Biochemist: This site on a betaproteobacterial ATPase with chaperone activity is mostly helical, with greasy side chains lying among charged and polar ones. How can a nanobody cover such a surface without paying too much for stripping water from the polar groups?

The target sequence is: MSHDEDLHRDSQVMVPPSFVALYLRPGSSKPTDTRAHIAQRHELCEDMAQMLSEQAATQRAVLSVTEHDVLLRVGRGLLASINVFSPAEARWVLRRLAELLDWPPLPDEALAEEGGAPPA

The starting nanobody is: QVQLVETGGGLVQTGGSLRLSCKASGRLSGVLALGWFRQAPGKERDFVAKILRRSGYKTYADSVKGRFTISRDNASNMVYLLMNNLKPEDTAVYYCAAESFSLFDFFDLESEYYWGQGTQVTVSS

Backbone model:
């Protein structure tokens, strides 16, 4: 129980290089969007990964499935949420989720090849 | 299961200040953000401000930047909107909102939005 005056006010947000990379053109170090917007997207994606990590371990145990199966299914759901996340953001969230759970990450091609989905 | 209760609305003169409060309760583990929207009569519901629950990152509509401040108290699950330098065009019903996501039994990700009943803010000239 926390009841103190610890208000998480406007602390400076450090966007990890892996997230900044989603907003770089190939061969460029100049982002394709504003720093403020990229920070906003990063915070949303990080909060989503944290929330999912709280739920995924429990459901894995209940359903007796592998870590790979969980990540594949969650990845499909994130990619299907096109109104919330871009495909690059969805893949970042999934990788971050695996990190939080200390699970082996899915390779990028697993979502494109699992179930026979075409590249575009 | 997310309940939101707003307080603090009322009548205030142009240039005045008002502080809205919102108490959040229920299953908050899936809540990503808490925030405020407003709706003037005959108009669409407009975004005002939001704060991410875990990081505390804040976002404001351009029309309120510099005048409004969103804040939170995680110990009491409160979110606040301090409104300074109020103008007649700020007159609206203000709604507390929660952006929530949940992972169903088959790992289906769904979003849900929860709303309070709203609190009237009237800015008189």
């Amino acid at each position: 129980m926390s009841h103190d005056e610890d208000l998480h006010r406007d602390s400076q947000v450090m966007v990890p290089p892996s997230f900044v990379a989603l907003y770089l053109r190939p061969g460029s170090s100049k982002p394709t969007d504003t720093r403020a917007h990229i920070a906003q997207r990063h915070e949303l994606c990080e909060d989503m990964a944290q929330m999912l990590s709280e739920q995924a371990a429990t459901q894995r145990a209940v359903l007796s499935v592998t870590e790979h199966d969980v990540l594949l299914r969650v990845g499909r759901g994130l990619l299907a949420s096109i109104n919330v996340f871009s495909p690059a953001e969805a893949r970042w969230v999934l990788r971050r989720l695996a990190e939080l759970l200390d699970w082996p990450p899915l390779p990028d091609e697993a979502l494109a090849e699992e179930g026979g989905a075409p590249p575009a | 299961q997310v309940q939101l209760v707003e307080t603090g609305g009322g009548l205030v003169q142009t240039g005045g200040s008002l502080r809205l409060s919102c108490k959040a309760s229920g299953r908050l583990s899936g809540v990503l953000a808490l925030g405020w929207f407003r709706q003037a009569p005959g108009k669409e519901r407009d975004f005002v401000a939001k704060i991410l629950r875990r990081s505390g990152y804040k976002t404001y509509a351009d029309s309120v930047k510099g005048r409004f401040t969103i804040s939170r108290d995680n110990a009491s699950n409160m979110v606040y909107l301090l409104m300074n330098n109020l103008k007649p065009e700020d007159t609206a019903v203000y709604y507390c909102a929660a952006e929530s996501f949940s992972l169903f039994d088959f790992f289906d990700l769904e979003s849900e939005y929860y709303w309070g009943q709203g609190t009237q803010v009237t800015v008189s000239s």

Structural biologist: Everything I say about structures and binding comes from computed models, not from measurement. The starting nanobody has no reliable placement on the target. Each trial mutates the best design so far, which we call the template, and is judged against it.

Biochemist: What does Leu32Asn do in CDR1?

Structural biologist: Predicted affinity falls, so the leucine stays. Neither version can be placed with confidence, leaving no contacts to explain the difference.

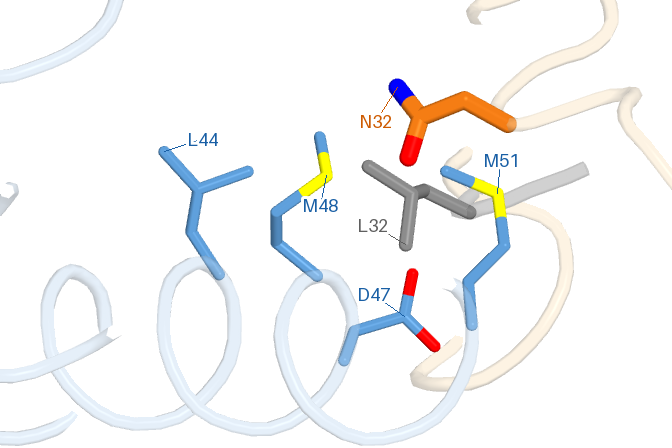
Leu32Asn, with the old side chain in gray, the new one in orange, and target Leu44, Asp47, Met48 and Met51 in blue. In every panel, a dashed line is a polar contact in that particular model; some don't hold up in repeat predictions, and the text doesn't count them.

Biochemist: And Arg54Leu, in CDR2?

Structural biologist: It is predicted to boost binding and becomes the template. A defined complex now emerges, with binder Leu54 against target Gln50 and Met51. A compact hydrocarbon probably suits that methionine better than a long, charged arginine does.

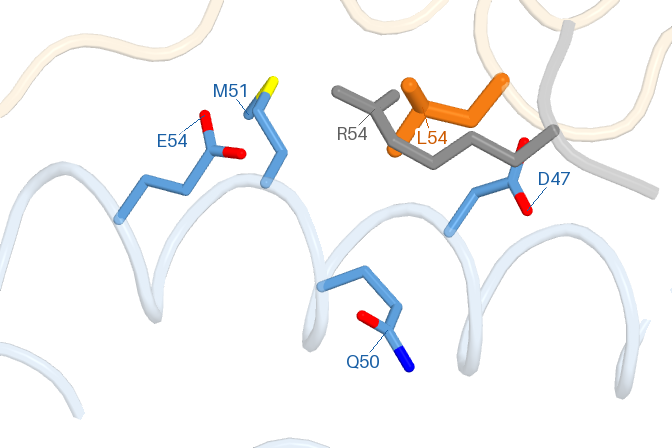
Arg54Leu with target Asp47, Gln50, Met51 and Glu54.

Biochemist: What about Gly30Asp + Leu52Lys + Phe104Asn, one in each CDR?

Structural biologist: Predicted affinity falls sharply, and the placement becomes uncertain. In the template, binder Gly30 grazes target Met51 and Gln55, binder Leu52 rests on target Glu43, Leu44 and Asp47, and binder Phe104 has no consistent partner. Lysine might spoil the leucine's packing despite the nearby acids, but this trial cannot separate the three mutations.

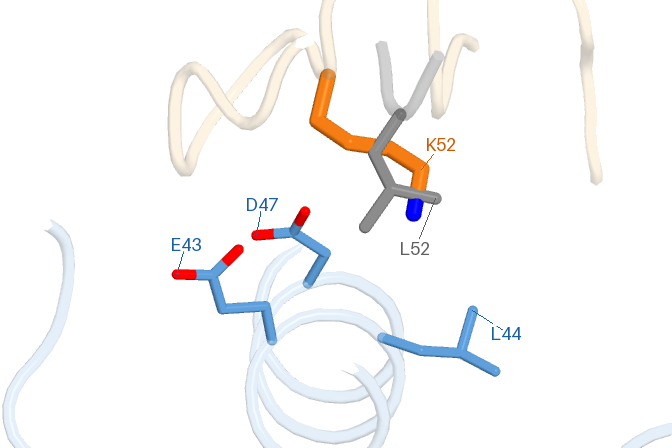
Leu52Lys with target Glu43, Leu44 and Asp47.

Biochemist: How does Phe106Ser + Phe107Gly fare in CDR3?

Structural biologist: Predicted affinity rises, and both are carried forward. Binder Phe106 only brushes target Leu63 and Arg73, and serine there holds no lasting contact. Binder Phe107 lies across target Ala56, Gln59, Arg60, Leu63, Val65, Val70 and Arg73, whereas glycine makes a backbone hydrogen bond to Gln59. Binder Asp108 also settles against target Arg73. Perhaps the slimmer loop seats better; extensive contact alone evidently does not guarantee the better design.

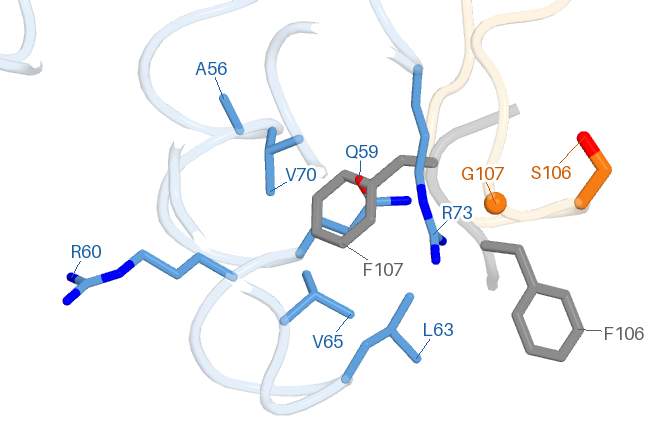
Phe106Ser + Phe107Gly with target Ala56, Gln59, Arg60, Leu63, Val65, Val70 and Arg73.

Biochemist: What happens with Leu52Asn in CDR2?

Structural biologist: It is predicted to diminish binding greatly, and the template stands. The leucine's contacts with target Glu43, Leu44 and Asp47 give way to an unresolved complex. I infer that this spot needs nonpolar packing against target Leu44 and the carbon portions of the acids.

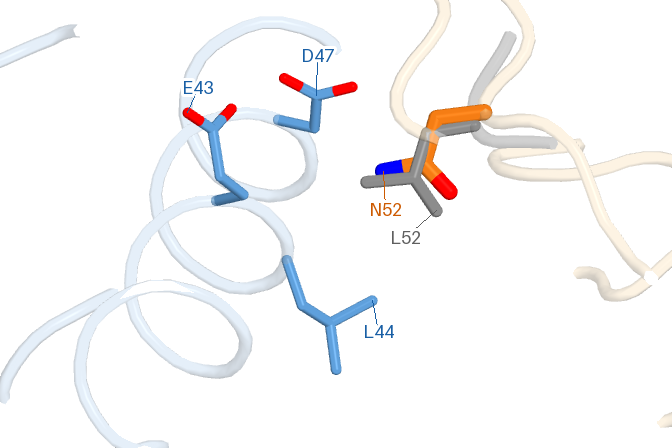
Leu52Asn, laid onto the earlier design's pose, with target Glu43, Leu44 and Asp47.

Biochemist: And Phe104Val in CDR3?

Structural biologist: Predicted affinity falls, so it is dropped. In the current template, binder Phe104 leans on target Gln55 and Thr58. Valine instead makes a backbone hydrogen bond to target Gln59, while binder Asp108 leaves target Arg73 and binder Leu109 leaves target Leu52. The cost may come from those shifts further along the loop.

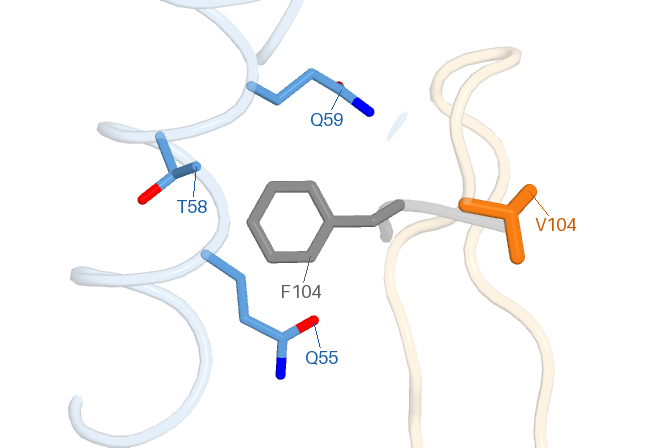
Phe104Val with target Gln55, Thr58 and Gln59.

Biochemist: What of Leu52Asn + Ser102Leu, in CDR2 and CDR3?

Structural biologist: Predicted affinity falls steeply, and neither is kept. Binder Ser102 only skims target Gln55, and the variant has no dependable placement. Leu52Asn does that alone, so leucine at 102 apparently cannot replace the packing lost around target Leu44.

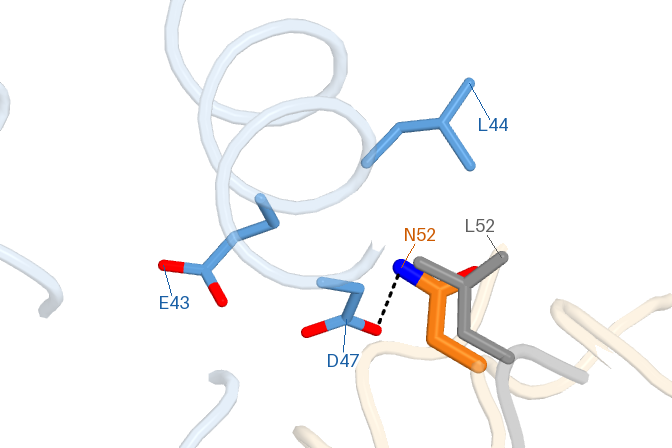
Leu52Asn beside target Glu43, Leu44 and Asp47.

Biochemist: How about Leu52Ala + Tyr57Glu + Phe101Tyr, in the same two loops?

Structural biologist: The set is predicted to diminish binding severely and is discarded. The complex is again unresolved. Besides shortening binder Leu52, it puts an acid where binder Tyr57 meets target Gln40 and Glu43. It also adds a hydroxyl to binder Phe101, which sits among target Met48, Met51, Val84 and Phe85 and bonds through its backbone to target Gln55. Any of these could hurt.

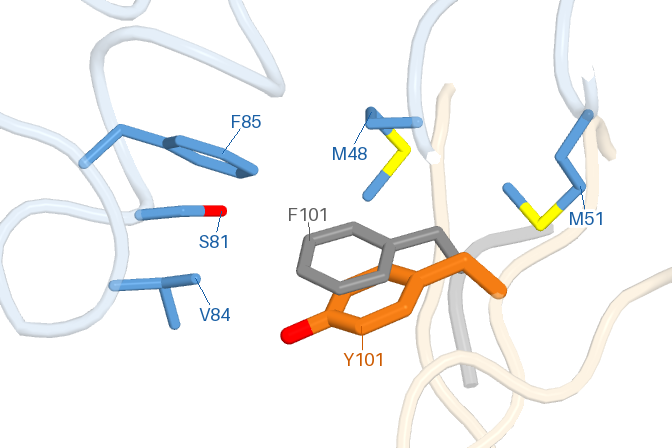
Phe101Tyr with target Met48, Met51, Ser81, Val84 and Phe85.

Biochemist: And Gly30Ser + Leu103Phe + Phe104Asn, in CDR1 and CDR3?

Structural biologist: Together they are predicted to boost binding, giving a new template. Binder Ser30 grazes target Met51 and Gln55 as glycine does. Binder Phe103 keeps the leucine's contacts with target Gln55, Gln59 and Val74 and trades target Ala56 for Leu52, but loses the backbone hydrogen bonds to both glutamines. Binder Asn104 lets go of target Gln55 and Thr58.

Elsewhere, binder Phe101 gains target Ser81 but loses its bond to Gln55, and target Arg73 exchanges binder Asp108 for a hydrogen bond with the Ser106 backbone. The ring's reach to target Leu52 may help, though no mutation is isolated.

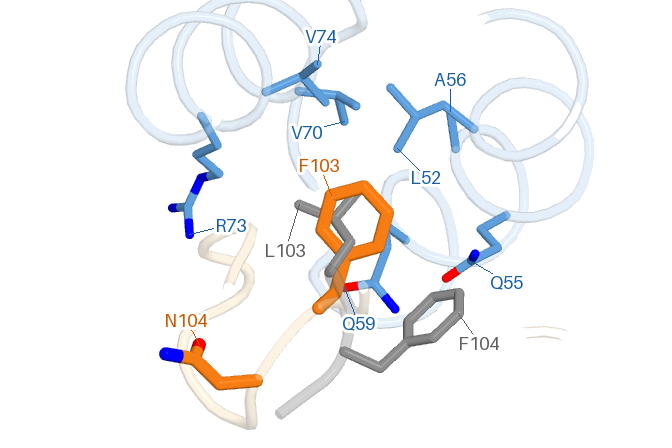
Leu103Phe + Phe104Asn with target Leu52, Gln55, Ala56, Gln59, Val70, Arg73 and Val74.

Biochemist: What does Val31Arg + Gly107Ser + Ser111Asn do in those loops?

Structural biologist: Predicted affinity falls a long way, so the template stays. Binder position 31 goes from brushing target Met51 to packing and hydrogen bonding with Gln50. Binder Ser107 bonds to target Gln59, where glycine now only skims Gln59, Leu63 and Arg73, and binder position 111 shifts its light touch from target Ser81 to Val84. Binder Ser55 gains a bond to target Glu43, but binder Ser106 loses target Arg73 and binder Leu109 loses target Gly77. The new hydrogen bonds may not repay those losses and the displaced water.

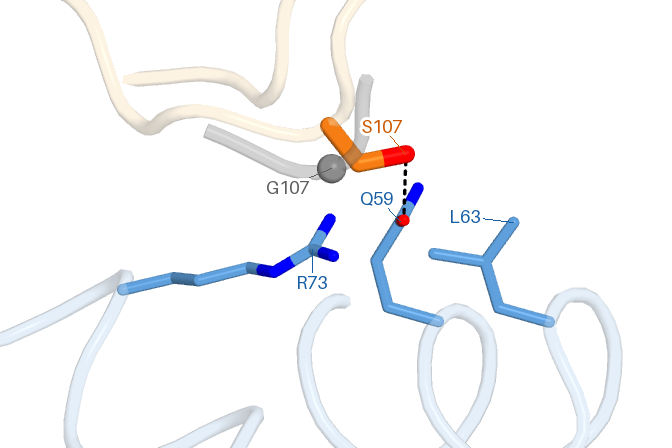
Gly107Ser with target Gln59, Leu63 and Arg73.

Biochemist: And Arg27Tyr + Tyr57Thr + Leu109Gly, across all three CDRs?

Structural biologist: That is predicted to diminish binding and is set aside. Binder position 27 grazes target Gln55 either way, and binder Thr57 gives up target Gln40 but hydrogen bonds to Glu43. Binder Leu109 covers target Leu52, Val74, Gly77 and Leu78, while glycine offers only a bond between its backbone and that of target Arg73. Binder Phe101 abandons target Ser81, Val84 and Phe85 for Leu52, Gly77 and Leu78, seemingly filling one hole by opening another.

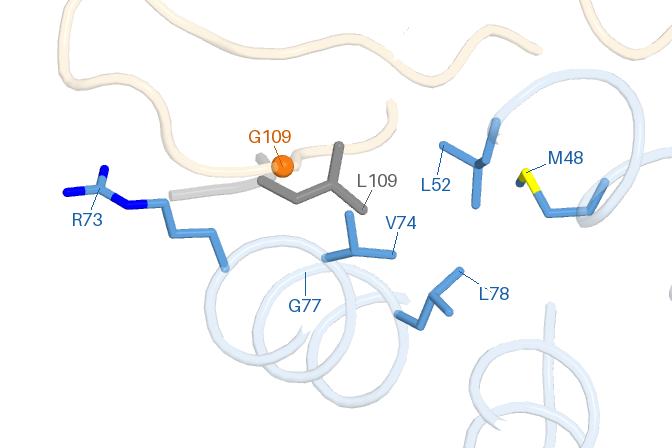
Leu109Gly with target Met48, Leu52, Arg73, Val74, Gly77 and Leu78.

Biochemist: How does Leu52Tyr fare in CDR2?

Structural biologist: Predicted affinity falls sharply, and leucine is retained. Tyrosine still meets target Leu44 but loses Glu43 and Asp47. Since both a small amide and a large ring do poorly, shape probably matters along with nonpolar character.

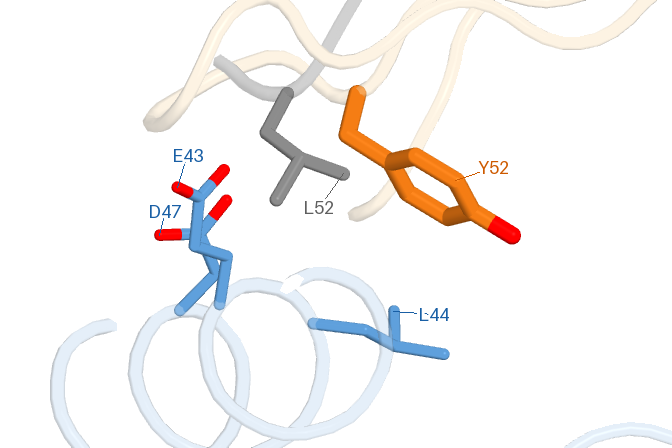
Leu52Tyr with target Glu43, Leu44 and Asp47.

Biochemist: And Tyr57Met, in the same loop?

Structural biologist: Predicted affinity is about level, so the template keeps tyrosine. Methionine lies against the same target Gln40 and Glu43, although binder Leu52 slips off Glu43. An aromatic ring seems dispensable here.

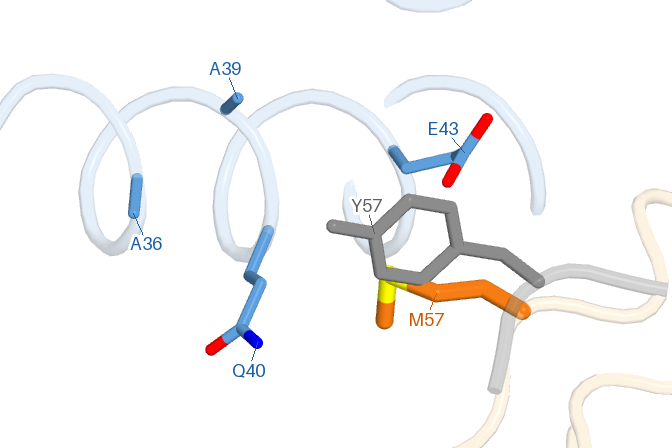
Tyr57Met with target Ala36, Ala39, Gln40 and Glu43.

Biochemist: What about Glu99Leu in CDR3?

Structural biologist: Predicted affinity rises, and this becomes the template. Both side chains contact target Val84, but leucine presumably does so without the cost of partly dehydrating a carboxylate. The gain comes despite binder Lys50 now lying near the likewise positive target Arg41.

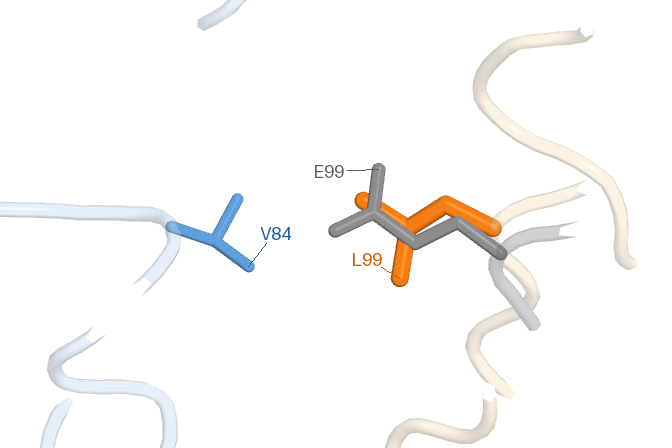
Glu99Leu with target Val84.

Biochemist: What follows from Leu32Glu + Phe101Leu, in CDR1 and CDR3?

Structural biologist: A large fall in predicted affinity, so neither stays. Binder Glu32 keeps the leucine's neighbours, target Leu44, Asp47, Met48 and Met51, placing a negative charge beside Asp47 in greasy surroundings. Binder Leu101 holds target Met48 and gains a backbone bond to Gln55, but loses Ser81, Val84 and Phe85. Contacts also shift in CDR2, and binder Phe103 trades target Leu52 for Ala56. Either mutation could be responsible.

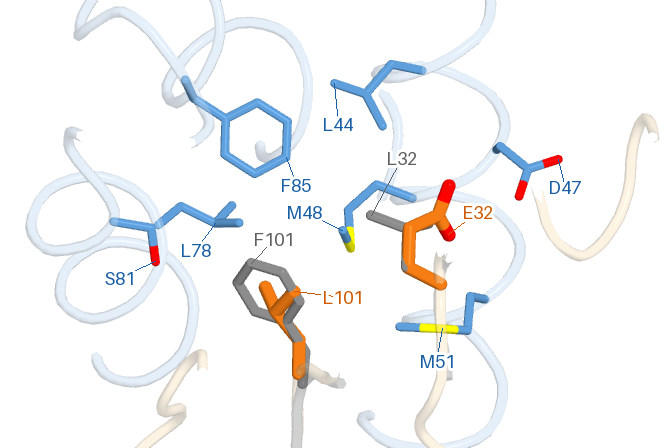
Leu32Glu + Phe101Leu with target Leu44, Asp47, Met48, Met51, Leu78, Ser81 and Phe85.

Biochemist: And Leu32Phe + Leu54Asn + Leu109Ile, one per CDR?

Structural biologist: They are predicted to diminish binding greatly and are not kept. Binder Phe32 touches the same residues as leucine. Binder Asn54 leaves target Gln50 and Met51 for Asp47, and binder Ile109 retains target Val74 and Gly77 but misses Leu52 and Leu78. Lost hydrophobic coverage is a plausible cause, though the blame cannot be divided.

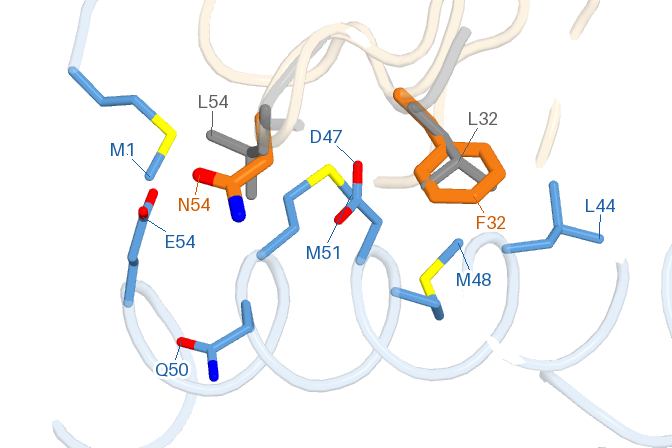
Leu32Phe + Leu54Asn with target Met1, Leu44, Asp47, Met48, Gln50, Met51 and Glu54.

Biochemist: What does Val31Ile do in CDR1?

Structural biologist: Predicted affinity is essentially unchanged, and valine stays. Either side chain only brushes target Met51, so the extra carbon seems to find little to bury.

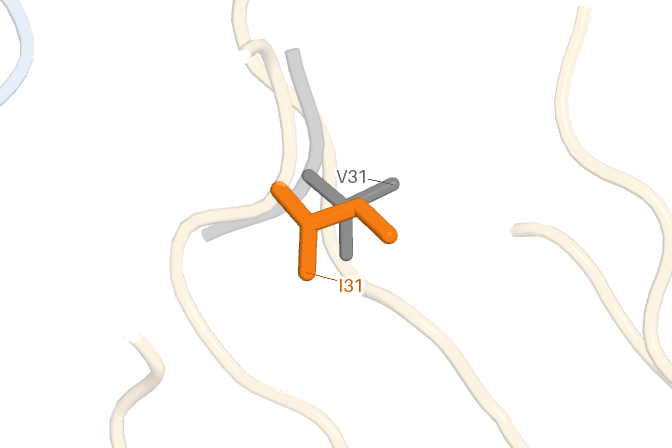
Val31Ile, with no target residue near enough to draw.

Biochemist: And Leu109Arg in CDR3?

Structural biologist: Predicted affinity falls steeply, leaving the template in place. Leucine's packing with target Leu52, Val74, Gly77 and Leu78 dwindles to a faint touch on Gly77. That nonpolar patch probably offers nothing to compensate a buried charge.

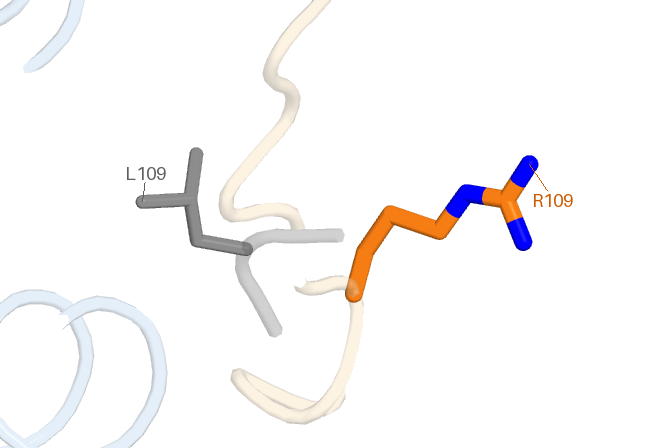
Leu109Arg, with the old binder laid onto the new pose and no target residue near enough to draw.

Biochemist: Which design comes out best overall?

Structural biologist: The one carrying Gly30Ser + Arg54Leu + Glu99Leu + Leu103Phe + Phe104Asn + Phe106Ser + Phe107Gly. Its predicted binding is far better than the start's, and its interface is modelled with confidence.

Its sequence is: QVQLVETGGGLVQTGGSLRLSCKASGRLSSVLALGWFRQAPGKERDFVAKILRLSGYKTYADSVKGRFTISRDNASNMVYLLMNNLKPEDTAVYYCAALSFSFNDSGDLESEYYWGQGTQVTVSS

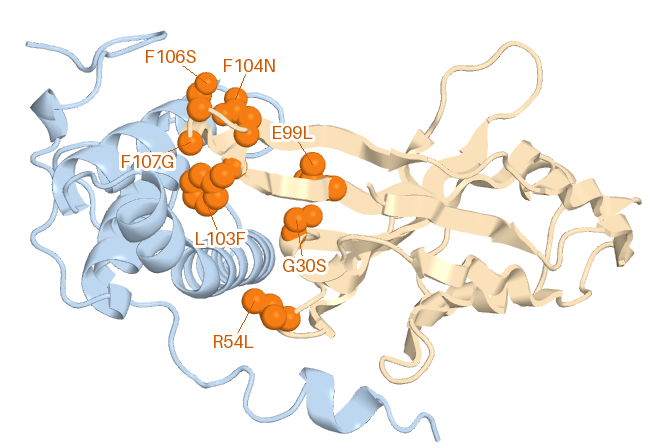
The whole final complex, with the target pale blue, the binder pale orange and side chains that differ from the start as orange spheres.

Biochemist: So what does this target want from a binder?

Structural biologist: The predictions favor well-fitted hydrophobic side chains. Binder leucines 32, 52 and 54 cover the target helix from Glu43 to Met51, and position 52 is especially demanding. In CDR3, binder Leu99 meets target Val84, binder Phe101 spans target Met48, Ser81, Val84 and Phe85, and binder Phe103 and Leu109 share the patch around target Leu52 and Val74. Hydrogen bonds from binder Ser55 to target Asp47 and from the binder Ser106 backbone to target Arg73 accompany that packing.

On the binder, small residues at 106 and 107 are favored as a pair, while 31 tolerates isoleucine and 57 methionine. The models argue against charge at 54, 99 or 109, polar residues at 32, and asparagine or tyrosine at 52. They also suggest keeping the hydrophobic coverage at 101 and 109 rather than trading it for hydrogen bonds.